Student: A tyrosine in a loop stands out at the site I'm studying, on the biotin carboxyl carrier protein subunit of a bacterial acetyl-CoA carboxylase. The binder is a helical minibinder of 81 residues.

Target: MRKEKEPGYLNIDSTLYKTRLSPKYENRKPYEPVNPNLVRSYIPGTIIEVLVQAGQKVNPGDDLLVLDAMKMKNLIKCRIKGKIKKVNVSPGDKVSKGEILIETDPEL

Starting binder: SMEDKLQKIANLLNELIVYEPEEFEDLMVEFMEGNWKDVKFWKRLYKKFKKKYKKFKGKSKKIAKILKKVMRTVKKIIKNQ

Computed backbone of the complex, before any changes:
């Protein structure tokens, strides 16, 4: 009987436990939560139109802006109920994946 | 037209992202970056949407309906290749 190497399951103390629990999982940063207050582009493209302004009340599903990506219009939509805090983009701006487009203040 | 079908898929994915961003943002990227002339790409994408449909079918009628529309549109693209 292999002390350390029985088909992965002969546990000799916490040492085998640690080998089966990848250190990468334990040493990775916690899964980063989605920040619902920040509207980020999930695709690169060009801003065609901004449909909202700072201070405007918004609800989930409201259209925020139109992004041209690969010659298709993408209606980027709000995911929260609240107000627009800041619009970080203007028509004509080229944006990258992950770029912050709009900041919101959620309703409490 | 092919352009109309592509735009319909983009619209439906943007709706899905409102409900489940973590599930559908990567599919939007895969759709936008894919080779639209390659039938193998569309068949692969169809399978991924079908997996999502099975996941949400008993959980959200709204998401399941949107996924059905996406799958029908992708199937039309495959058939017309």
């Amino acid at each position: 009987m292999r002390k350390e190497k029985e088909p992965g399951y002969l546990n000799i103390d916490s040492t085998l436990y640690k080998t089966r629990l990848s250190p990468k999982y334990e040493n990775r940063k916690p899964y980063e939560p989605v920040n619902p207050n920040l509207v980020r582009s999930y695709i690169p493209g060009t801003i065609i139109e901004v449909l909202v302004q700072a201070g405007q009340k918004v609800n989930p599903g409201d259209d925020l802006l139109v992004l041209d990506a690969m010659k298709m219009k993408n209606l980027i939509k709000c995911r929260i109920k609240g107000k627009i805090k800041k619009v970080n983009v203007s028509p004509g701006d080229k944006v990258s994946k992950g770029e912050i487009l709009i900041e919101t203040d959620p309703e409490l | 037209s092919m352009e109309d079908k592509l735009q319909k898929i983009a619209n439906l994915l943007n709706e899905l992202i409102v409900y489940e961003p973590e599930e559908f943002e990567d599919l939007m990227v895969e759709f936008m970056e894919g080779n639209w002339k390659d039938v193998k790409f569309w068949k692969r994408l169809y399978k991924k949407f079908k997996k999502k449909y099975k996941k949400f079918k008993g959980k959200s009628k709204k998401i399941a309906k949107i996924l059905k529309k996406v799958m029908r549109t992708v199937k039309k693209i495959i058939k017309n290749q």

Tutor: That is the target's Tyr42, and the site also takes in Ile43 and much of the stretch from Ala69 to Arg79. The binder faces it with its first two helices. All structures and binding effects here are computed, not measured, and may be mistaken. Each variant is compared with the baseline, the best design up to that point.

Student: In the binder's second helix, Met28 rests against the target's Tyr42. What does p.Met28Glu do?

Tutor: Predicted affinity decreases sharply, and the binder has no reliable placement. A carboxylate beside the aromatic ring probably gives up water without finding a partner for its charge.

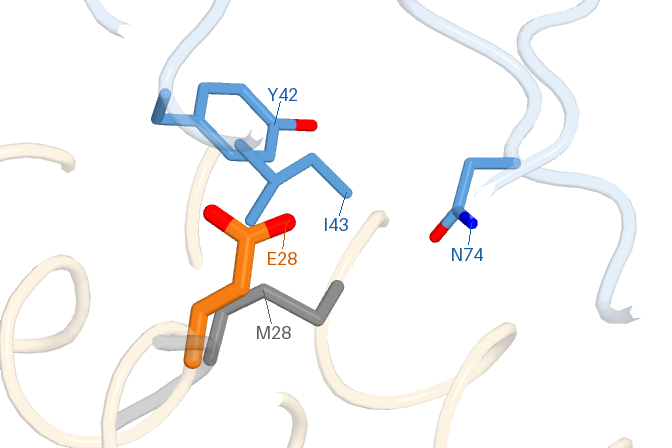
The p.Met28Glu variant is laid onto the earlier pose, with the old side chain gray, the new one orange, and target Tyr42, Ile43 and Asn74 blue. Here and below, any dashes link polar atoms that lie close in one sampled model; the description keeps to bonds found in a majority of the models.

Student: And p.Gln7Glu/p.Ala10Gly/p.Phe31Trp? Gln7 hydrogen-bonds to the backbone of target Lys73, Ala10 grazes target Met72 and Asn74, and Phe31 leans on Met72.

Tutor: The calculation strongly disfavors it and yields no trustworthy complex. Glutamate lacks glutamine's hydrogen-bond donor, glycine can loosen a helix, and tryptophan needs more room. Any of these could be responsible.

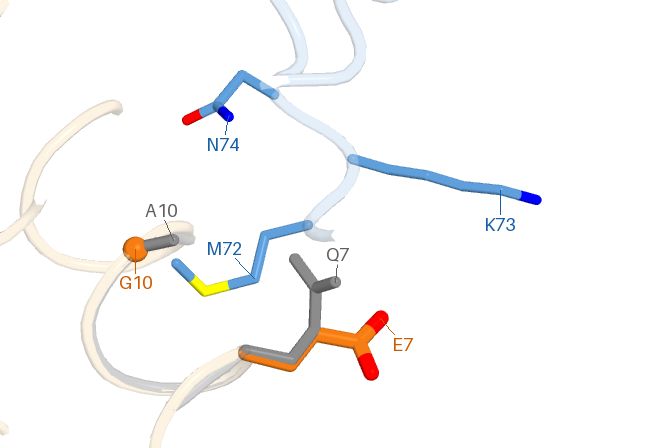
The p.Gln7Glu and p.Ala10Gly edits are overlaid on the earlier pose, near target Met72, Lys73 and Asn74.

Student: What about p.Lys37Ser, at a binder loop residue with no lasting target contact?

Tutor: Predicted affinity is essentially unchanged. Serine makes no steady contact either, so the baseline stays.

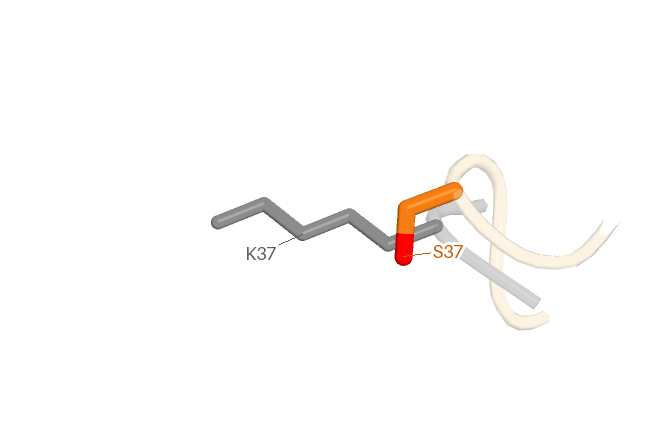
The p.Lys37Ser edit is shown, with no target residue near enough to draw.

Student: Consider p.Ala10Val/p.Val18Ala/p.Met32Leu. Ala10 brushes target Met72 and Asn74, Val18 lies against target Lys77, and Met32 sits among target Ile43, Ala69, Met70 and Met72.

Tutor: This is predicted to weaken binding greatly, leaving no dependable pose. Alanine at 18 would cover less of the hydrocarbon stem of Lys77, but this variant alone cannot separate the three edits.

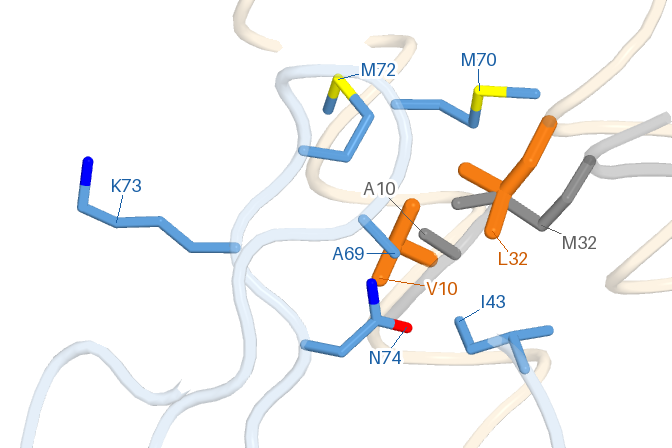
The p.Met32Leu and p.Ala10Val edits appear with target Ile43, Ala69, Met70, Met72, Lys73 and Asn74.

Student: Lys54, in the binder's third helix, has no steady contact with the target. How does p.Lys54Asn fare?

Tutor: The calculation is indifferent, and the edit isn't kept. Asparagine also stays clear of the target, which probably explains why the lost charge matters little.

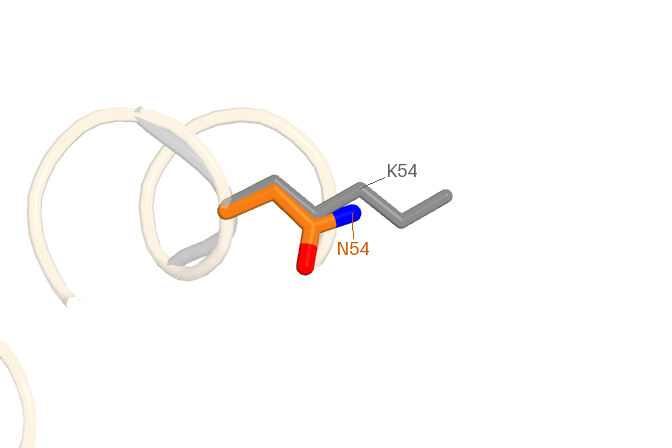
The p.Lys54Asn edit is shown with the old binder laid onto the new pose and no target residue within drawing range.

Student: Now p.Ala10Val/p.Met32Leu/p.Glu33Lys. Ala10 and Met32 have the contacts I just described, while Glu33 has no regular partner on the target.

Tutor: Predicted affinity increases, and this becomes the baseline with all three edits. Val10 packs against target Met72 and Asn74, plausibly filling space that alanine left open. Leu32 keeps target Ile43, Met70 and Met72 but not Ala69, and Lys33 just reaches Met70. The binder's Phe31 loses its contact with Met72.

No edit earns the credit alone. Since the edits at 10 and 32 also appeared alongside p.Val18Ala, the contrast suggests that keeping Val18, gaining Lys33, or both make the difference.

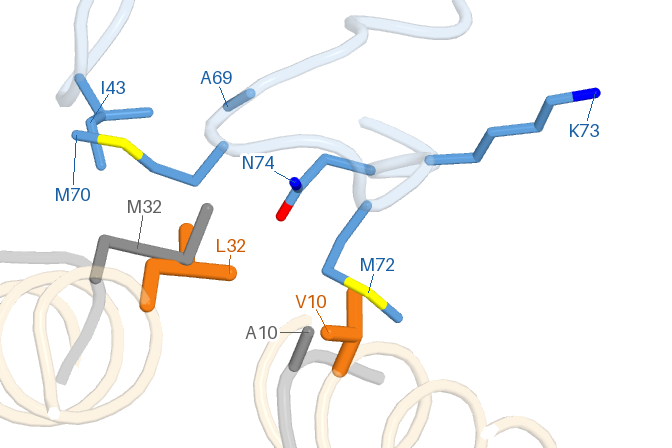
The p.Met32Leu and p.Ala10Val edits of this variant are drawn among target Ile43, Ala69, Met70, Met72, Lys73 and Asn74.

Student: The binder's Trp36 lies in a loop, against target Met72. What happens with p.Trp36Arg?

Tutor: It is disfavored by the calculation. Arginine still reaches Met72, but a flexible, charged side chain is probably a poorer cover for methionine than a broad aromatic ring.

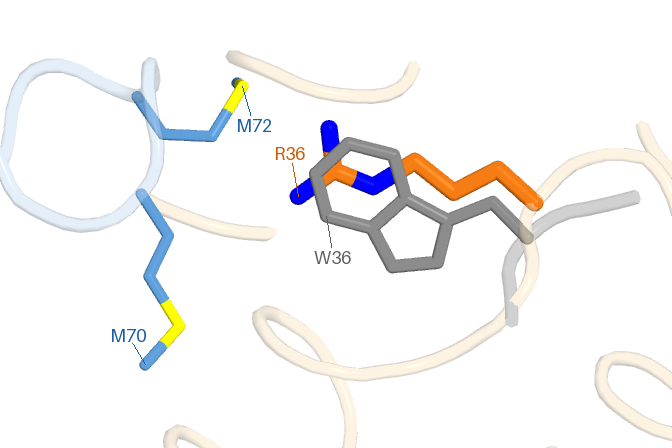
The p.Trp36Arg edit is shown beside target Met70 and Met72.

Student: What of p.Asn11Ala? Asn11, in the first helix, only skims target Lys73.

Tutor: The edit is predicted to weaken binding. Alanine has no steady target contact. Perhaps reaching the target from here helps, though so faint a contact doesn't explain the result well.

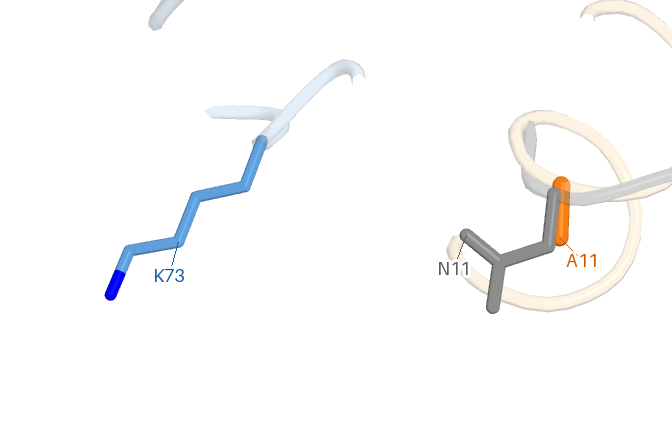
The p.Asn11Ala edit is shown next to target Lys73.

Student: The binder's Asn14 hydrogen-bonds to target Tyr42 and Asn74. How about p.Asn14Glu?

Tutor: There is a large decrease in predicted affinity. Glutamate keeps a hydrogen bond to Tyr42 and touches target Leu75, but the bond to Asn74 is gone. Asparagine's amide can both donate and accept, whereas the longer, charged glutamate only accepts, so it probably cannot bridge the same partners.

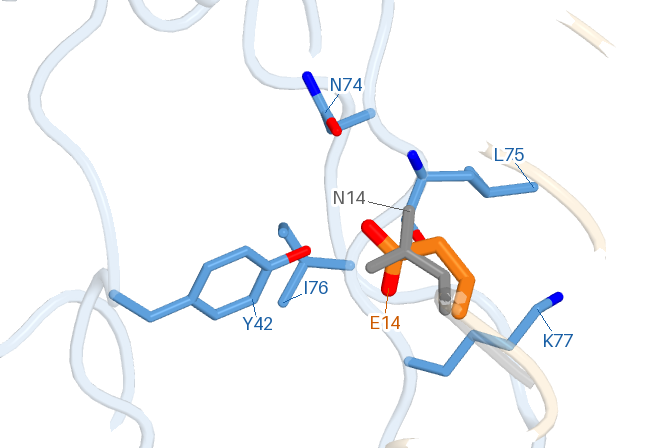
The p.Asn14Glu edit is surrounded by target Tyr42, Asn74, Leu75, Ile76 and Lys77.

Student: And p.Asn14Leu, at that same link to target Tyr42 and Asn74?

Tutor: Heavily disfavored by the calculation, with no convincing bound arrangement. Leucine is close to asparagine in size, but its side chain forms no hydrogen bonds. Together with the glutamate result, that suggests the position needs a short, neutral, polar group.

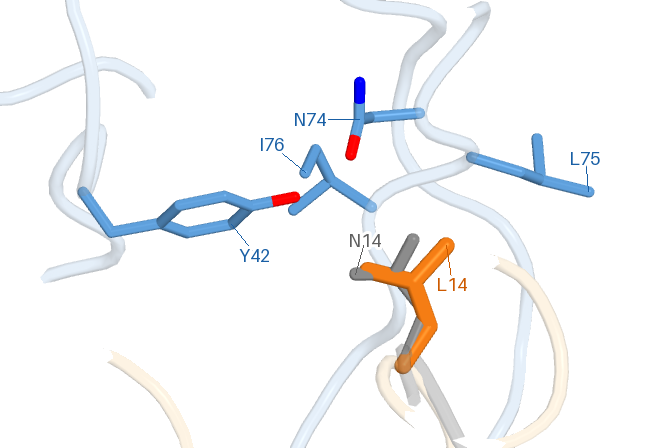
The p.Asn14Leu edit is shown with target Tyr42, Asn74, Leu75 and Ile76.

Student: Take p.Leu6Phe/p.Gln7Ile/p.Asn14Phe. In the baseline, Leu6 and Gln7 both touch target Met72, Gln7 bonds to the Lys73 backbone, and Asn14 bonds to Tyr42 and Asn74.

Tutor: Predicted affinity decreases steeply, and the binder's position becomes uncertain. The side-chain hydrogen bonds from both 7 and 14 are no longer possible. Given the earlier variants, losing Asn14 may be enough, so we learn little about the other two edits.

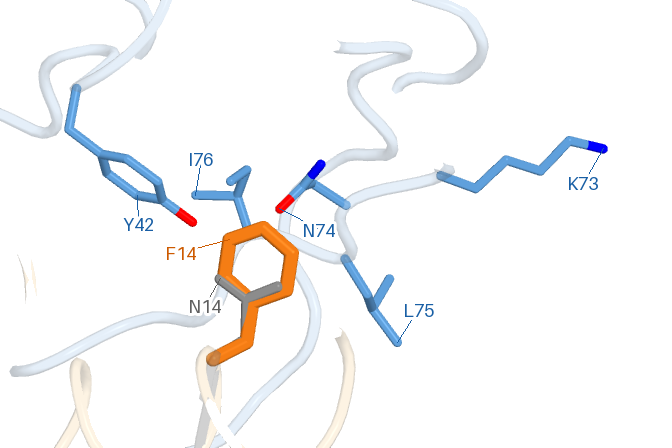
The p.Asn14Phe edit is superposed on the earlier pose, by target Tyr42, Lys73, Asn74, Leu75 and Ile76.

Student: What follows from p.Val10Phe/p.Glu25Tyr/p.Leu32Val? Val10 meets target Met72 and Asn74, Glu25 lies along Tyr42, and Leu32 contacts Ile43, Met70 and Met72.

Tutor: Binding is predicted to weaken severely, and no credible pose emerges. The new rings could crowd the interface, while the shorter valine at 32 could leave a gap. Their separate effects are unknown.

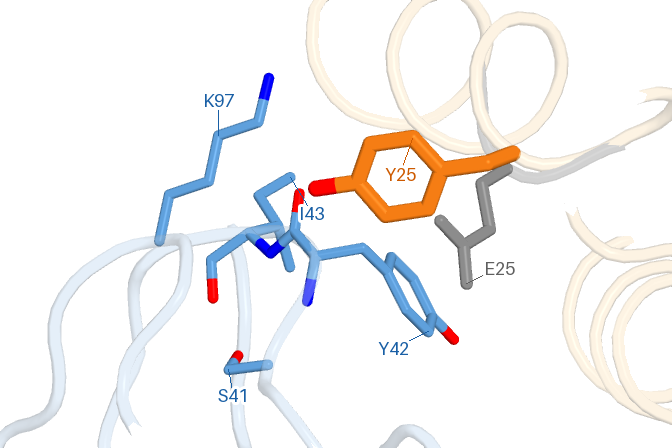
The p.Glu25Tyr edit is placed on the earlier pose, near target Ser41, Tyr42, Ile43 and Lys97.

Student: Then p.Leu6Gln/p.Gln7Glu/p.Leu32Met? All three old residues touch target Met72. Gln7 also bonds to the Lys73 backbone, and Leu32 reaches Ile43 and Met70.

Tutor: The calculation disfavors this by a wide margin and cannot place the binder with confidence. Methionine at 32 was compatible with the starting pose, so I suspect the more polar residues next to Met72. Both variants carrying p.Gln7Glu fare badly, though neither isolates it.

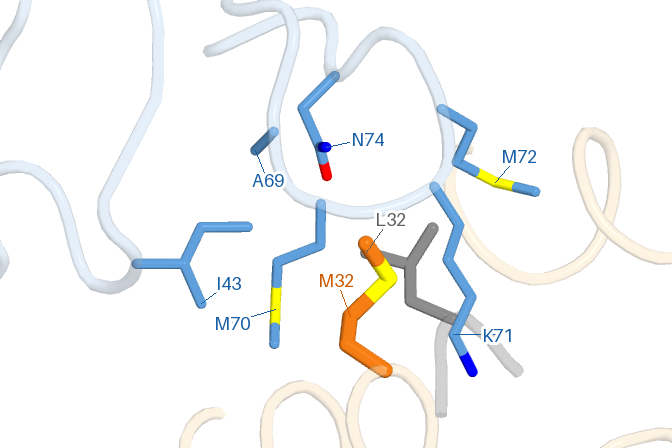
The p.Leu32Met edit is shown among target Ile43, Ala69, Met70, Lys71, Met72 and Asn74.

Student: How does p.Ile17Asn/p.Val18Ile/p.Leu32Phe compare? Ile17 rests on target Tyr42, Val18 on Gly61 and Lys77, and Leu32 on Ile43, Met70 and Met72.

Tutor: Predicted affinity decreases greatly, and the binder shifts. Asn17 hydrogen-bonds to target Arg79, Ile18 has no steady contact, and Phe32 adds Ala69 to leucine's partners. Binder Phe24 and Glu25 pick up target Tyr42 and Lys97, respectively. Meanwhile, binder Gln7 and Val10 stop packing on Met72, and Pro21 leaves Arg79. The new contacts apparently don't repay the lost packing, though no single edit can be blamed.

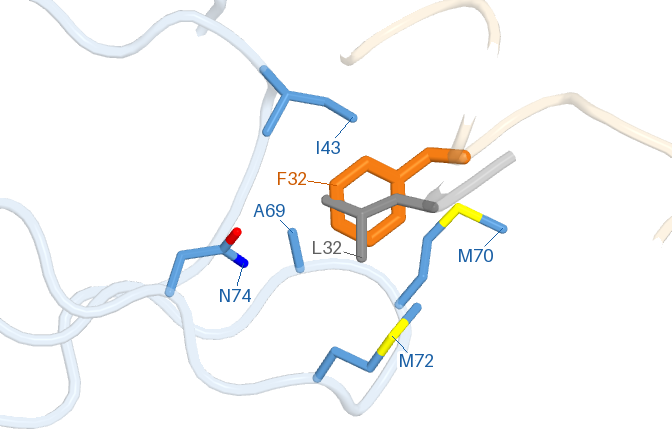
The p.Leu32Phe edit is drawn with target Ile43, Ala69, Met70, Met72 and Asn74.

Student: What about p.Leu6Ile/p.Asn11Trp/p.Glu15Gln? Leu6 packs against target Met72, while Asn11 and Glu15 lightly touch Lys73 and Lys77, respectively.

Tutor: Predicted affinity holds about level, so the baseline stands. Ile6 keeps Met72, Gln15 still grazes Lys77, and Trp11 lies on target Leu75. Binder Asn14 gains packing with Asn74 and Leu75, plus a hydrogen bond to the Leu75 backbone. The contacts don't explain why there is no gain, and opposing effects might cancel.

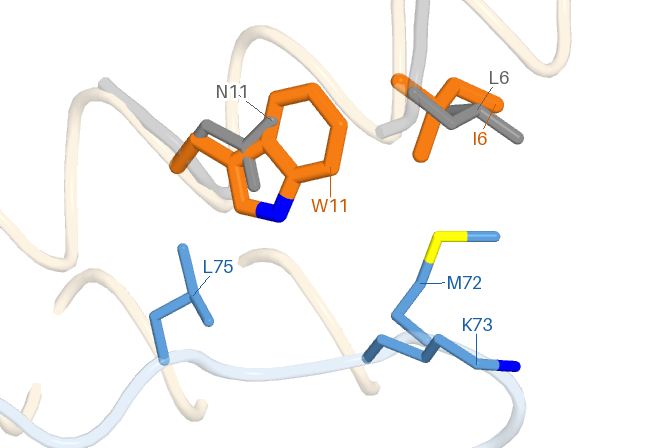
The p.Asn11Trp and p.Leu6Ile edits appear beside target Met72, Lys73 and Leu75.

Student: Back to the binder's Met28, against target Tyr42. What does p.Met28Ala do?

Tutor: It is predicted to strengthen binding, and it joins the baseline. Alanine still touches Tyr42. A methyl group may let the helix settle against the ring without having to accommodate a long, flexible chain, and alanine suits helices well. Glutamate, tried in the starting design, was both longer and charged, which fits a preference for something small and nonpolar.

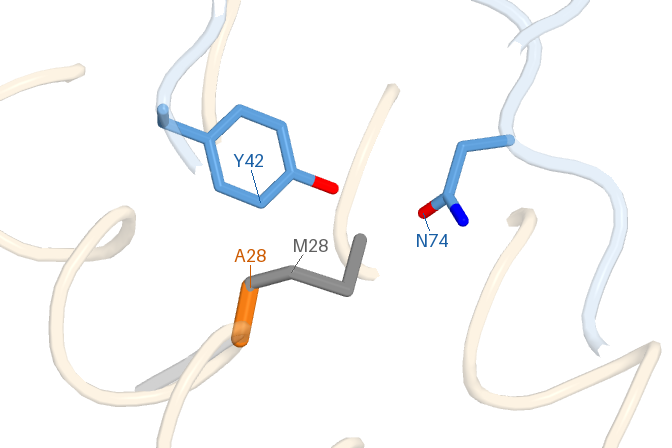
The p.Met28Ala edit is shown near target Tyr42 and Asn74.

Student: And p.Met71Leu? The binder's Met71 is in its fourth helix, without steady target contact.

Tutor: There is no appreciable change in predicted affinity. Leucine is similarly hydrophobic and makes no lasting contact either, and the edit isn't carried forward.

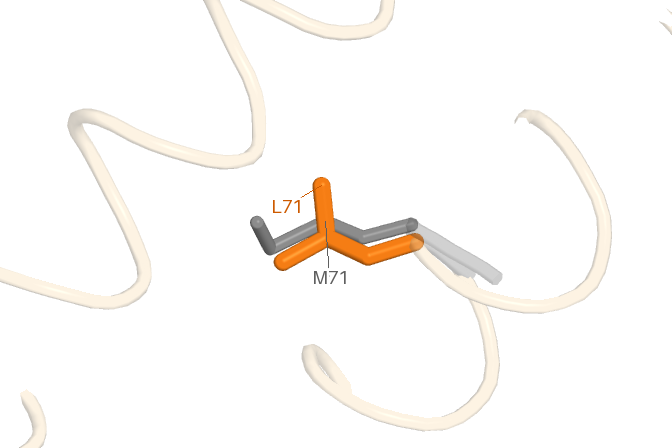
The p.Met71Leu edit is shown, with the target too distant to draw.

Student: Which design is best overall?

Tutor: The one carrying p.Ala10Val/p.Met28Ala/p.Leu32/p.Glu33Lys would be a shorthand; in full, the edits are p.Ala10Val/p.Met28Ala/p.Met32Leu/p.Glu33Lys. The calculation strongly favors it over the start and models its interface confidently.

Final binder: SMEDKLQKIVNLLNELIVYEPEEFEDLAVEFLKGNWKDVKFWKRLYKKFKKKYKKFKGKSKKIAKILKKVMRTVKKIIKNQ

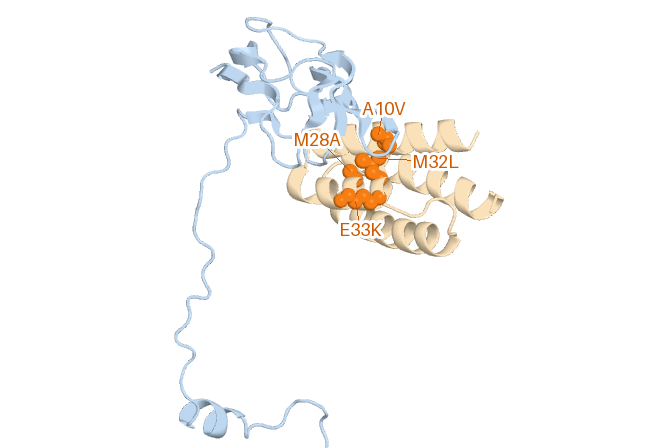
The whole final complex shows the target in pale blue, the binder in pale orange, and side chains that differ from the start as orange spheres.

Student: So what does this target want from a binder?

Tutor: The predictions favor close, largely nonpolar packing around target Tyr42 and Met72. Against Tyr42, the binder places Ile17, Glu25, Val29 and a small Ala28. Around Met72 it places Leu6, Gln7, Val10, Leu32 and the aromatic Trp36, with Leu32 also covering target Ile43 and Met70, and Lys33 lying on Met70. Binder Val18 and Pro21 extend the interface to target Lys77 and Arg79.

They also favor neutral amides for the hydrogen bonds, most clearly binder Asn14 to target Tyr42 and Asn74, and less certainly Gln7 to the Lys73 backbone. They argue against replacing Asn14, putting glutamate at 28 or arginine at 36, and trimming position 11 to alanine. Added bulk at 10, 25 or 32 is suspect, though it appears only in combined edits. The edits tried away from the interface, at 37, 54 and 71, make little predicted difference.